# Fitting an antibody Fv to a charged face of an anti-sigma factor antagonist

This site on a Streptomyces anti-sigma factor antagonist poses a problem of mixed charge. Carboxylates lie beside arginines across a helix and a neighbouring strand, so a binder side chain that attracts one residue risks repelling the next.

Target sequence: MALPQLNVYRHDRDDRALITLAGEIDLATAPLVRESLAECLRDGILSIDVDLTAVTFCDVGGLDAFLLASRLATDTGRTLRLHHPSRSMARVIEITGSGFLMHSVPDVGARSCRAPVVMGDAP

Starting Fv sequence: VH: EVQLVQSGAEVKKPGESLKISCKGSGYTSTNSRSGWVRQMPGKGLEWMGDINFGNSYITYSEKFKVQVTISADKSISTAYLQWSSLKASDTAMYYCARMERPPWYTSLGAYQYWGQGTLVTVSS VL: DIVMTQTPLSLSVTPGQPASISCRSSQSLLSWTGFNQLHWYLQKPGQSPQLLIYKASYRFSGVPDRFSGSGSGTDFTLKISRVEAEDVGVYYCSQDVETPITFGQGTKVEIK

Co-folded model of the target and the binder:
């Protein structure tokens, strides 16, 4: 029996959006994540926070959704931040050099250098 | 079901100001997007801009950005389109349209609900 | 701005016969999300526009199954398998892949 592998919920407060994800993020479900993030940007949300507490799996295809959204957000002076990744997801983020997704990224110089970005599970 | 009711037809002279309204009822979300579309007599549809009720974020077509002001009052689910100084070339039908987005669902990307239109006639 | 070009601009159809309307865009309407952000509206005589098809091929609630949409990228088609009298009006394609949202010129469908 095929059940929905990912649930997406969005709650807005002023110019901030909390996206709560539950389940697995992979090639089949990544479109749902991309749509939710795209709508935040279209809606003029300045700060997107993604709660990954209930995410049990995220592959590289799923990570691409966050990387693309982060790039688009940065290009328009907005932020994207991931919260509470699983240990396996944090490892993928670390291995791929995507640690900036876990922290607010200053708009000065961030896109040209990875040195100011904290990677992995450092805290 | 969502219903959009626009303010009534207007007959104005060049140089006068005008504010028309679009009130939503039924299942409207705080994050719905309300757009304005102009249809000049005998012509097609032109998007003027829209506003997100949740954060008051406005996107204008560059063609209309200086000519009109879009605003909203989310406490009464009402969007507004406003001119400070009407021109005869503003004579048209103006539609409001709304894109609903419930918290658990992404939007369709299209305007699902449309008001009945407000005919604005500007003549000397 | 993305230019939307419809053909034909006018169409006379015998009741019960199929109709087909083409919409071409000056840029791809395929969003980074994976959806084609192309929509079809019908404006019946004296009425407001109403949504028929969203994201190229999805029928909006209450739209009869004789309406179908297809295409991707820059070429899209709306088909009516058997035209009925209530289908008379002007059909518009529209894109929302980027702002400003733009519409095609419209295709007027009449019954002969």
């Amino acid at each position: 029996m095929a059940l929905p592998q990912l649930n997406v919920y969005r709650h807005d407060r002023d110019d901030r959006a909390l996206i709560t994800l539950a389940g697995e993020i992979d090639l089949a479900t990544a479109p749902l994540v991309r749509e939710s993030l795209a709508e935040c940007l279209r809606d003029g949300i300045l700060s997107i926070d993604v709660d990954l507490t209930a995410v049990t799996f995220c592959d590289v295809g799923g990570l691409d959704a966050f990387l693309l959204a982060s790039r688009l957000a940065t290009d328009t002076g907005r932020t994207l931040r991931l919260h509470h990744p699983s240990r396996s997801m944090a490892r993928v983020i670390e291995i791929t050099g995507s640690g900036f997704l876990m922290h607010s990224v200053p708009d000065v110089g961030a896109r040209s250098c990875r040195a100011p970005v904290v990677m992995g599970d450092a805290p | 079901e969502v219903q959009l009711v626009q303010s009534g037809a207007e007959v104005k002279k060049p140089g006068e100001s005008l504010k028309i309204s679009c009130k939503g009822s039924g299942y409207t979300s705080t994050n719905s997007r309300s757009g304005w579309v102009r249809q000049m007599p005998g012509k097609g549809l032109e998007w003027m801009g829209d506003i997100n009720f949740g954060n008051s974020y406005i996107t204008y077509s560059e063609k209309f950005k200086v000519q009109v002001t879009i605003s909203a009052d989310k406490s009464i689910s009402t969007a507004y389109l406003q001119w400070s100084s009407l021109k005869a070339s503003d004579t048209a039908m103006y539609y409001c349209a709304r894109m609903e987005r419930p918290p658990w669902y992404t939007s369709l990307g299209a305007y699902q609900y449309w008001g009945q239109g407000t005919l604005v006639t500007v003549s000397s | 701005d993305i230019v939307m070009t419809q053909t034909p601009l006018s169409l006379s159809v015998t009741p019960g016969q199929p109709a087909s309307i083409s919409c071409r865009s000056s840029q791809s309407l395929l969003s980074w999300t994976g959806f084609n952000q192309l929509h079809w509206y019908l404006q019946k005589p004296g009425q407001s526009p109403q949504l028929l098809i969203y994201k190229a091929s999805y029928r909006f609630s209450g739209v009869p199954d004789r309406f179908s949409g297809s295409g991707s990228g820059t070429d899209f088609t709306l088909k009516i398998s058997r035209v009925e009298a209530e289908d008379v009006g002007v059909y518009y394609c529209s894109q929302d892949v980027e702002t400003p949202i733009t519409f095609g010129q419209g295709t007027k469908v009449e019954i002969k």

All structures here are computed, and every outcome is a prediction drawn from them rather than a measurement. Numbering runs sequentially along each chain, without an antibody numbering scheme. Binder residues are marked VH or VL, and unmarked residues belong to the target. Each candidate is built on and compared with the template, the best design so far.

## 1. VH Gly54 and VL Gln37

Mutating VH glycine 54 to asparagine and VL glutamine 37 to lysine enhances predicted affinity. Neither original residue has a steady contact with the target. Now VH Asn54 hydrogen-bonds to Asp12, and VL Lys37 forms a salt bridge with Glu35, which already pairs with VL Lys55. Elsewhere, VH Trp104 settles against Tyr9, and VH Asn52 shifts its hydrogen bond to the backbone of Asp43.

Both mutations give a carboxylate a suitable partner, so either could account for the gain. Both enter the template.

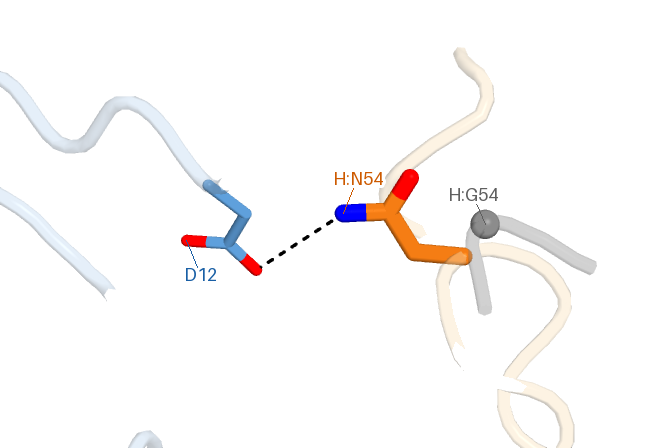
VH glycine 54 to asparagine beside Asp12, with the old side chain gray, the new one orange and target residues blue. Each close-up shows one of several predicted models, with close polar atoms joined by dashes; the discussion ignores those that don't recur across predictions.

## 2. VH Ser56 and Ser107

Following mutation of VH serine 56 to threonine and VH serine 107 to aspartate, the binder is expected to bind less tightly. VH position 56 makes no lasting contact in either form. VH Ser107 hydrogen-bonds to Glu39 through both backbone and side chain, whereas aspartate loses those bonds and rests its negative charge against the glutamate. That repulsion is the likelier cause, even though VL Lys37 gains a salt bridge to Glu39. The template stands.

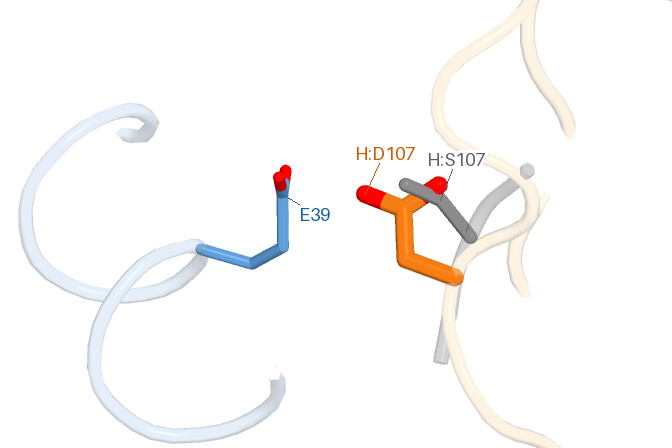
VH serine 107 to aspartate, shown with Glu39.

## 3. VH Asn31 and VL Lys37

Introduced together, VH asparagine 31 to aspartate and VL lysine 37 to phenylalanine compromise modelled affinity. VH Asn31 only grazes Arg10 and Asp12, and aspartate brings a like charge close to the latter. VL Phe37 trades the Glu35 salt bridge for a glancing contact, while VL Thr33 loses its hydrogen bond to the same residue. Both mutations plausibly suit their acidic neighbours poorly, and neither is kept.

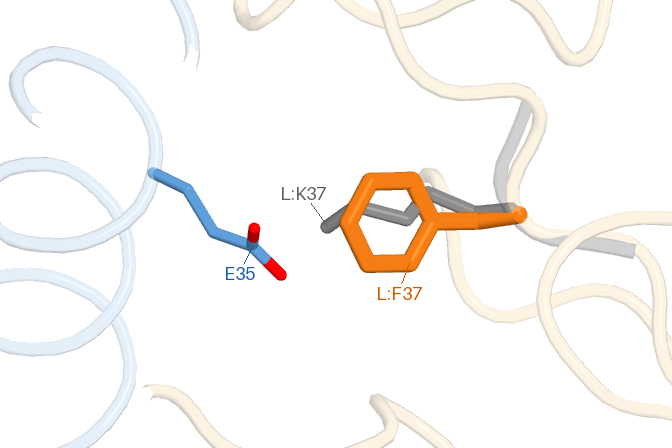
VL lysine 37 to phenylalanine, shown with Glu35.

## 4. VL Lys55

For VL lysine 55 to asparagine, the predicted consequence is a loss of affinity. The lysine forms a salt bridge with Glu35, while the shorter, neutral asparagine finds no steady partner. Added packing of VH Ser107 against Glu39 does not compensate. This single mutation suggests that Glu35 benefits from a second lysine even with VL Lys37 present, and VL Lys55 stays.

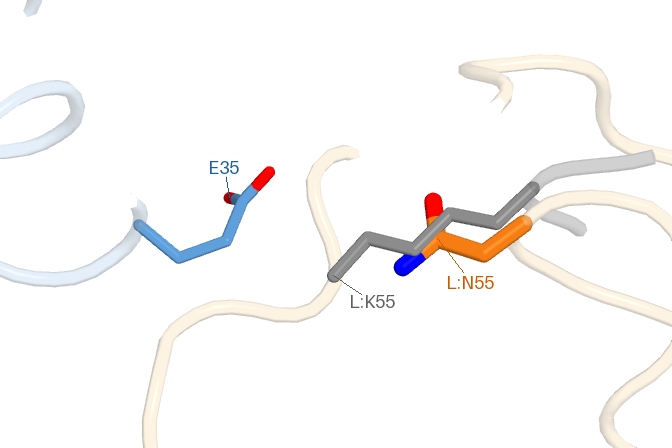
VL lysine 55 to asparagine, shown with Glu35.

## 5. VH Tyr57 and Ser107

By the model's reckoning, the candidate with VH tyrosine 57 to tryptophan and VH serine 107 to glycine is a far weaker binder. In the template, VH Tyr57 lies against Asp43 and Gly44, and VH Ser107 hydrogen-bonds to Glu39. The candidate cannot be placed reliably on the target, so its contacts are unknown. The larger ring may fit poorly, or glycine may remove a useful hydroxyl and loosen the loop. Both mutations are dropped.

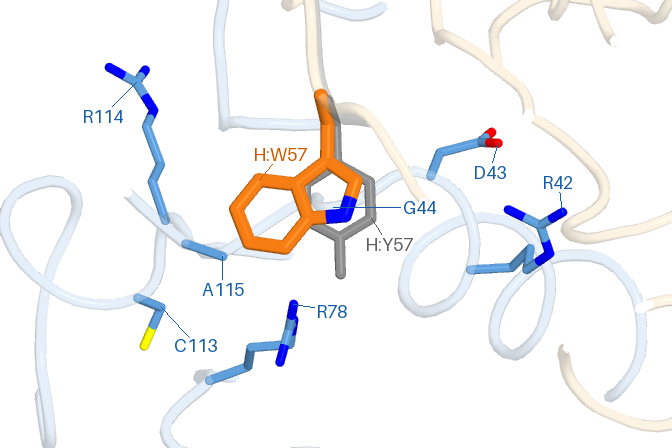
VH tyrosine 57 to tryptophan, laid onto the template's pose near Arg42, Asp43, Gly44 and Arg78.

## 6. VH Arg33

With VH arginine 33 mutated to tryptophan, computed affinity falls sharply. The arginine forms a salt bridge with Asp43 and lies against Arg42, whose like charge is probably eased by its own pairing with VH Asp50. No dependable binding geometry emerges for tryptophan. A flat ring apparently cannot replace this charge pairing, though its bulk may also matter. The template keeps arginine.

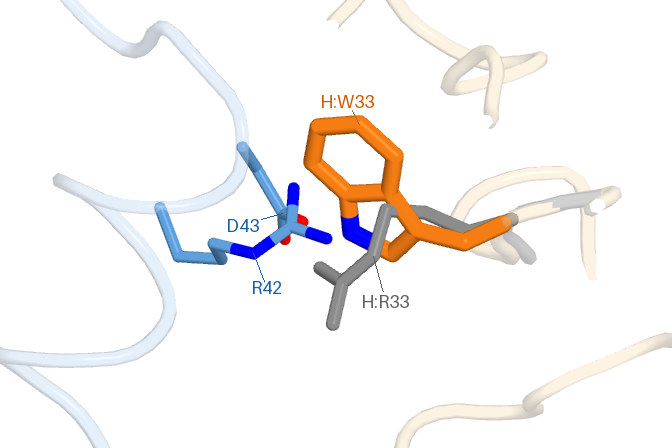
VH arginine 33 to tryptophan, superimposed on the template's pose with Arg42 and Asp43.

## 7. VH Thr106

The VH threonine 106 to phenylalanine mutation is roughly neutral for predicted affinity. Threonine rests against Glu35 and Ser36, while phenylalanine meets Leu32 instead. One packing contact seems to replace another of similar worth, and the template is unchanged.

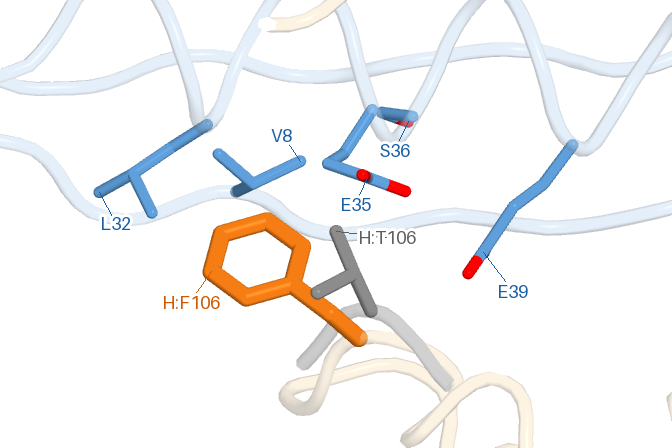
VH threonine 106 to phenylalanine among Val8, Leu32, Glu35, Ser36 and Glu39.

## 8. VH Tyr57

Following mutation of VH tyrosine 57 to lysine, the binder is predicted to hold the target less tightly. Packing against Asp43 and Gly44 disappears, and the lysine ends up near the positive Arg78 without pairing with Asp43. Hydrogen bonds from the VH Ser107 side chain to Glu39 and from the VL Trp32 backbone to Arg34 are also lost. Lost packing and repulsion probably both contribute, showing why a nearby acid alone does not justify a lysine. Tyrosine stays.

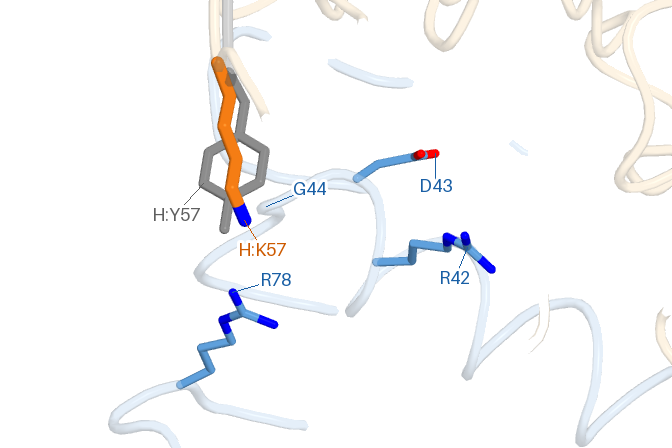
VH tyrosine 57 to lysine, shown with Arg42, Asp43, Gly44 and Arg78.

## 9. VH Asn55, VH Tyr57 and VL Thr33

Introduced together, VH asparagine 55 to glutamine, VH tyrosine 57 to proline and VL threonine 33 to aspartate severely compromise predicted affinity. In the template, VH Asn55 hydrogen-bonds to the Asp43 backbone, VH Tyr57 covers Asp43 and Gly44, and VL Thr33 hydrogen-bonds to Arg34 and Glu35.

The new complex is too uncertain to interpret. Glutamine may overreach, proline removes the aromatic ring, and aspartate could repel Glu35, but their shares cannot be separated. None is retained.

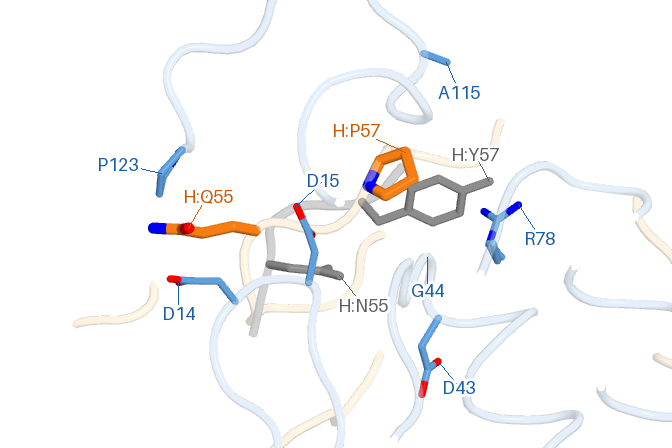
VH asparagine 55 to glutamine and VH tyrosine 57 to proline, laid onto the template's pose near Asp14, Asp15, Asp43, Gly44 and Arg78.

## 10. VH Met99, Pro103 and Trp104

VH methionine 99 to glutamine, VH proline 103 to glutamine and VH tryptophan 104 to asparagine together make little difference to predicted binding. VH position 99 has no steady contact before or after. VH Pro103 and VH Trp104 both lean on Tyr9, and the proline shares a backbone hydrogen bond with Arg10. Their replacements merely brush Tyr9 and Val8, respectively. The contacts do not explain why this costs so little. The template remains as it is.

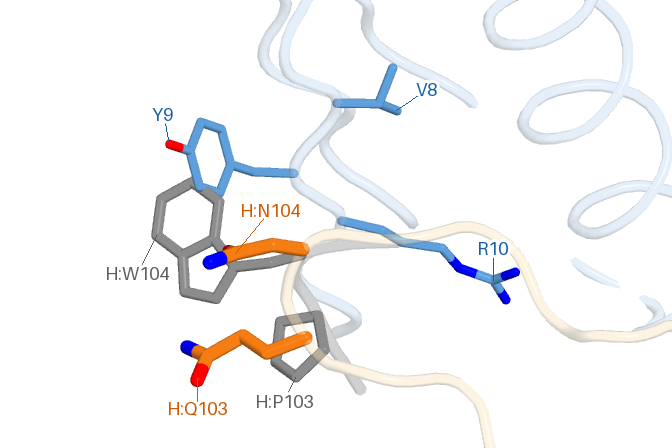
VH proline 103 to glutamine and VH tryptophan 104 to asparagine beside Val8, Tyr9 and Arg10.

## 11. VL Thr33

By the model's reckoning, VL threonine 33 to methionine makes a far weaker binder. Threonine fits against Arg34 and Glu35, hydrogen-bonding to the first through its backbone and the second through its hydroxyl. Methionine gives up all of this for contact with Ala38. VH Thr106 also loses its packing against Glu35, as does VL Trp32 against Ala69. A short polar side chain appears to help seat the surrounding loops, and threonine is kept.

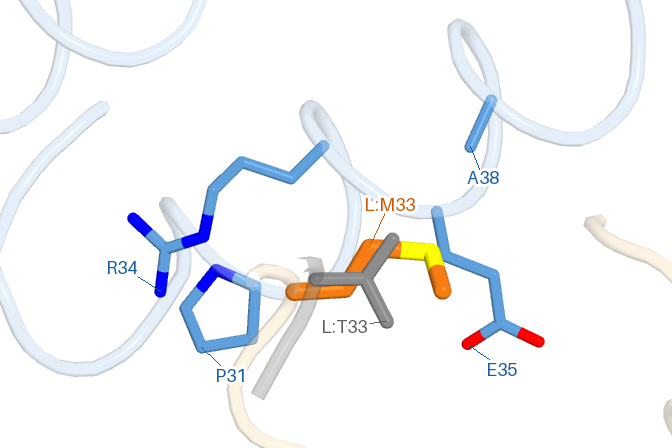
VL threonine 33 to methionine among Pro31, Arg34, Glu35 and Ala38.

## 12. VH Ser56, VH Arg101 and VL Thr33

With VH serine 56 to glycine, VH arginine 101 to asparagine and VL threonine 33 to asparagine introduced, modelled affinity falls steeply. VH Ser56 has no stable contact to lose, but VH Arg101 lies along Arg10, despite their like charges, and forms a salt bridge with Asp12. The candidate has no trustworthy placement. Removing that bridge or disturbing the bonds of VL Thr33 to Arg34 and Glu35 could each explain the result. All three mutations are discarded.

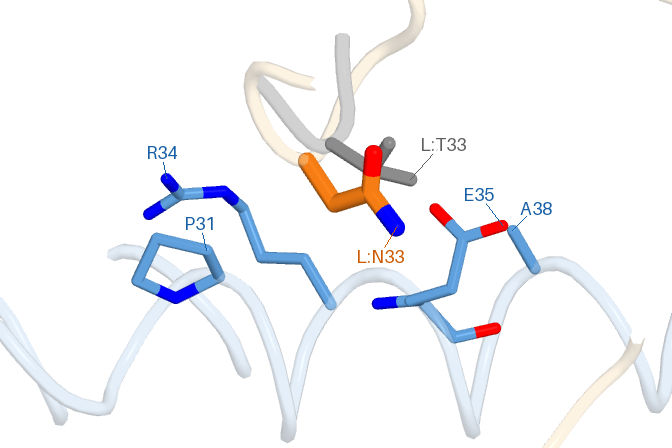
VL threonine 33 to asparagine, overlaid on the template's pose with Pro31, Arg34, Glu35 and Ala38.

## 13. VH Arg33 and Thr106

Mutating VH arginine 33 to tyrosine and VH threonine 106 to arginine greatly reduces predicted affinity. The first removes the charge that pairs with Asp43, and the second puts a long cation where threonine fits against Glu35 and Ser36. The new contacts cannot be assigned with confidence. The resemblance to candidate 6 points to the missing salt bridge, although VH Arg106 may add to the loss. Neither is carried forward.

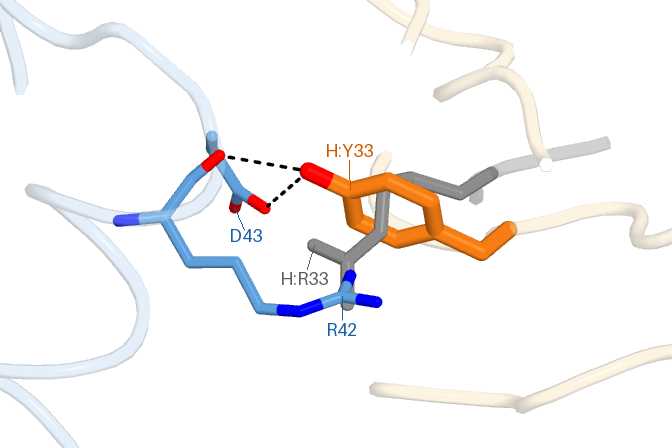
VH arginine 33 to tyrosine, shown with Arg42 and Asp43.

## 14. VH Asn52

Following mutation of VH asparagine 52 to tyrosine, the binder is expected to bind more tightly. Asparagine hydrogen-bonds to the Asp43 backbone. Tyrosine instead rests against Asp43 and reaches across to hydrogen-bond with Arg10 and Asp12, although VH Trp104 loses its packing against Tyr9. An uncharged hydroxyl that can both donate and accept probably suits this mixed-charge patch, with the ring supplying reach. VH Tyr52 joins the template.

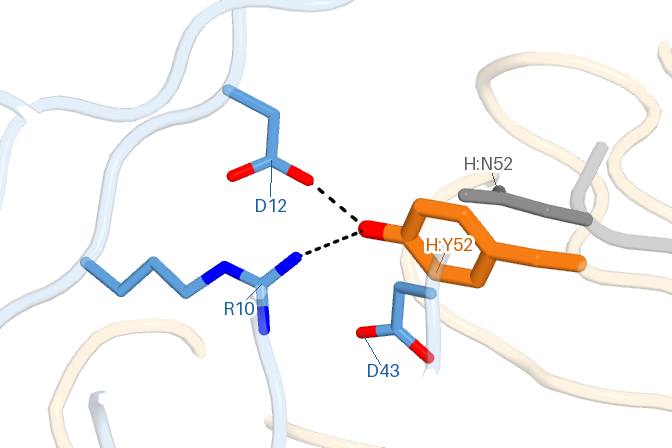
VH asparagine 52 to tyrosine, shown with Arg10, Asp12 and Asp43.

## 15. VH Trp104, Tyr105 and Thr106

Introduced together, VH tryptophan 104 to phenylalanine, VH tyrosine 105 to glycine and VH threonine 106 to valine improve computed affinity. The two original aromatics only skim the strand at Val8 and Tyr9. Now VH Phe104 packs against Tyr9, VH Gly105 makes a backbone-to-backbone hydrogen bond with Val8, and VH Val106 preserves the packing against Glu35 and Ser36.

Less bulk and a more flexible backbone may let the loop approach the strand, though no single mutation can be credited. All three are adopted.

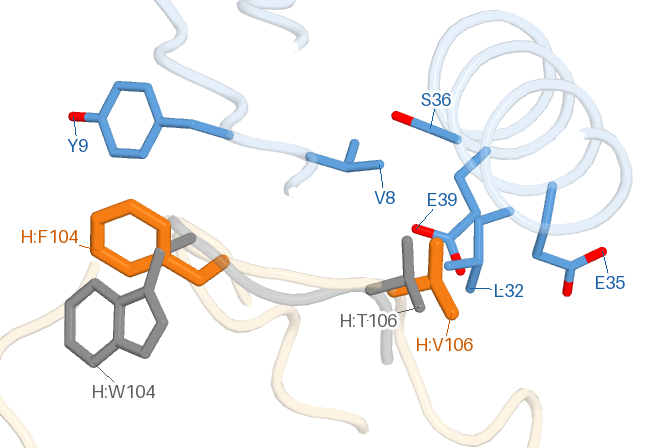
VH threonine 106 to valine and VH tryptophan 104 to phenylalanine among Val8, Tyr9, Leu32, Glu35, Ser36 and Glu39.

## The resulting design

Candidate 15 is the best design overall, with predicted binding far stronger than that of the starting Fv. It carries VH Tyr52, VH Asn54, VH Phe104, VH Gly105, VH Val106 and VL Lys37. Its interface is modelled with confidence, although VH Asn54 no longer shows its earlier bond to Asp12.

Final sequence: VH: EVQLVQSGAEVKKPGESLKISCKGSGYTSTNSRSGWVRQMPGKGLEWMGDIYFNNSYITYSEKFKVQVTISADKSISTAYLQWSSLKASDTAMYYCARMERPPFGVSLGAYQYWGQGTLVTVSS VL: DIVMTQTPLSLSVTPGQPASISCRSSQSLLSWTGFNKLHWYLQKPGQSPQLLIYKASYRFSGVPDRFSGSGSGTDFTLKISRVEAEDVGVYYCSQDVETPITFGQGTKVEIK

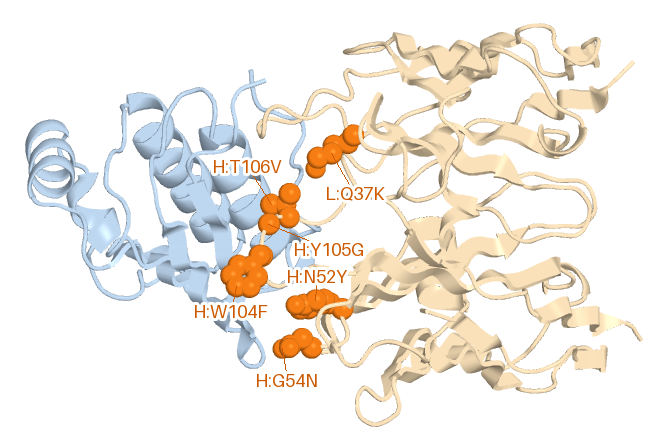
The final complex, with the target pale blue, the binder pale orange and side chains that differ from the start as orange spheres.

## What this target wants from a binder

Along the helix, the predictions favor surrounding Glu35 with positive charge from VL Lys37 and VL Lys55 and a compact hydroxyl from VL Thr33, while VH Ser107 supplies hydrogen bonds to Glu39. At the helix end, they favor complementary pairs, VH Arg33 with Asp43 and VH Asp50 with Arg42, flanked by the ring of VH Tyr57. VL Trp32 covers the nonpolar patch of Ala38, Leu68, Ala69 and Leu72, although neither it nor VH Asp50 is tested by mutation.

At the strand, they favor a tyrosine at VH 52 that reaches Asp12, alongside the salt bridge from VH Arg101. Phenylalanine, glycine and valine at VH 104 to 106 are favored as a group, though this loop tolerates some variation.

The predictions argue against aromatics at VH 33, a long nonpolar side chain at VL 33, removing a lysine from Glu35, placing acids beside Asp12 or Glu39, and bringing positive charge near Arg78. Where opposite target charges sit together, they favor keeping established salt bridges and adding neutral groups that pack and hydrogen-bond.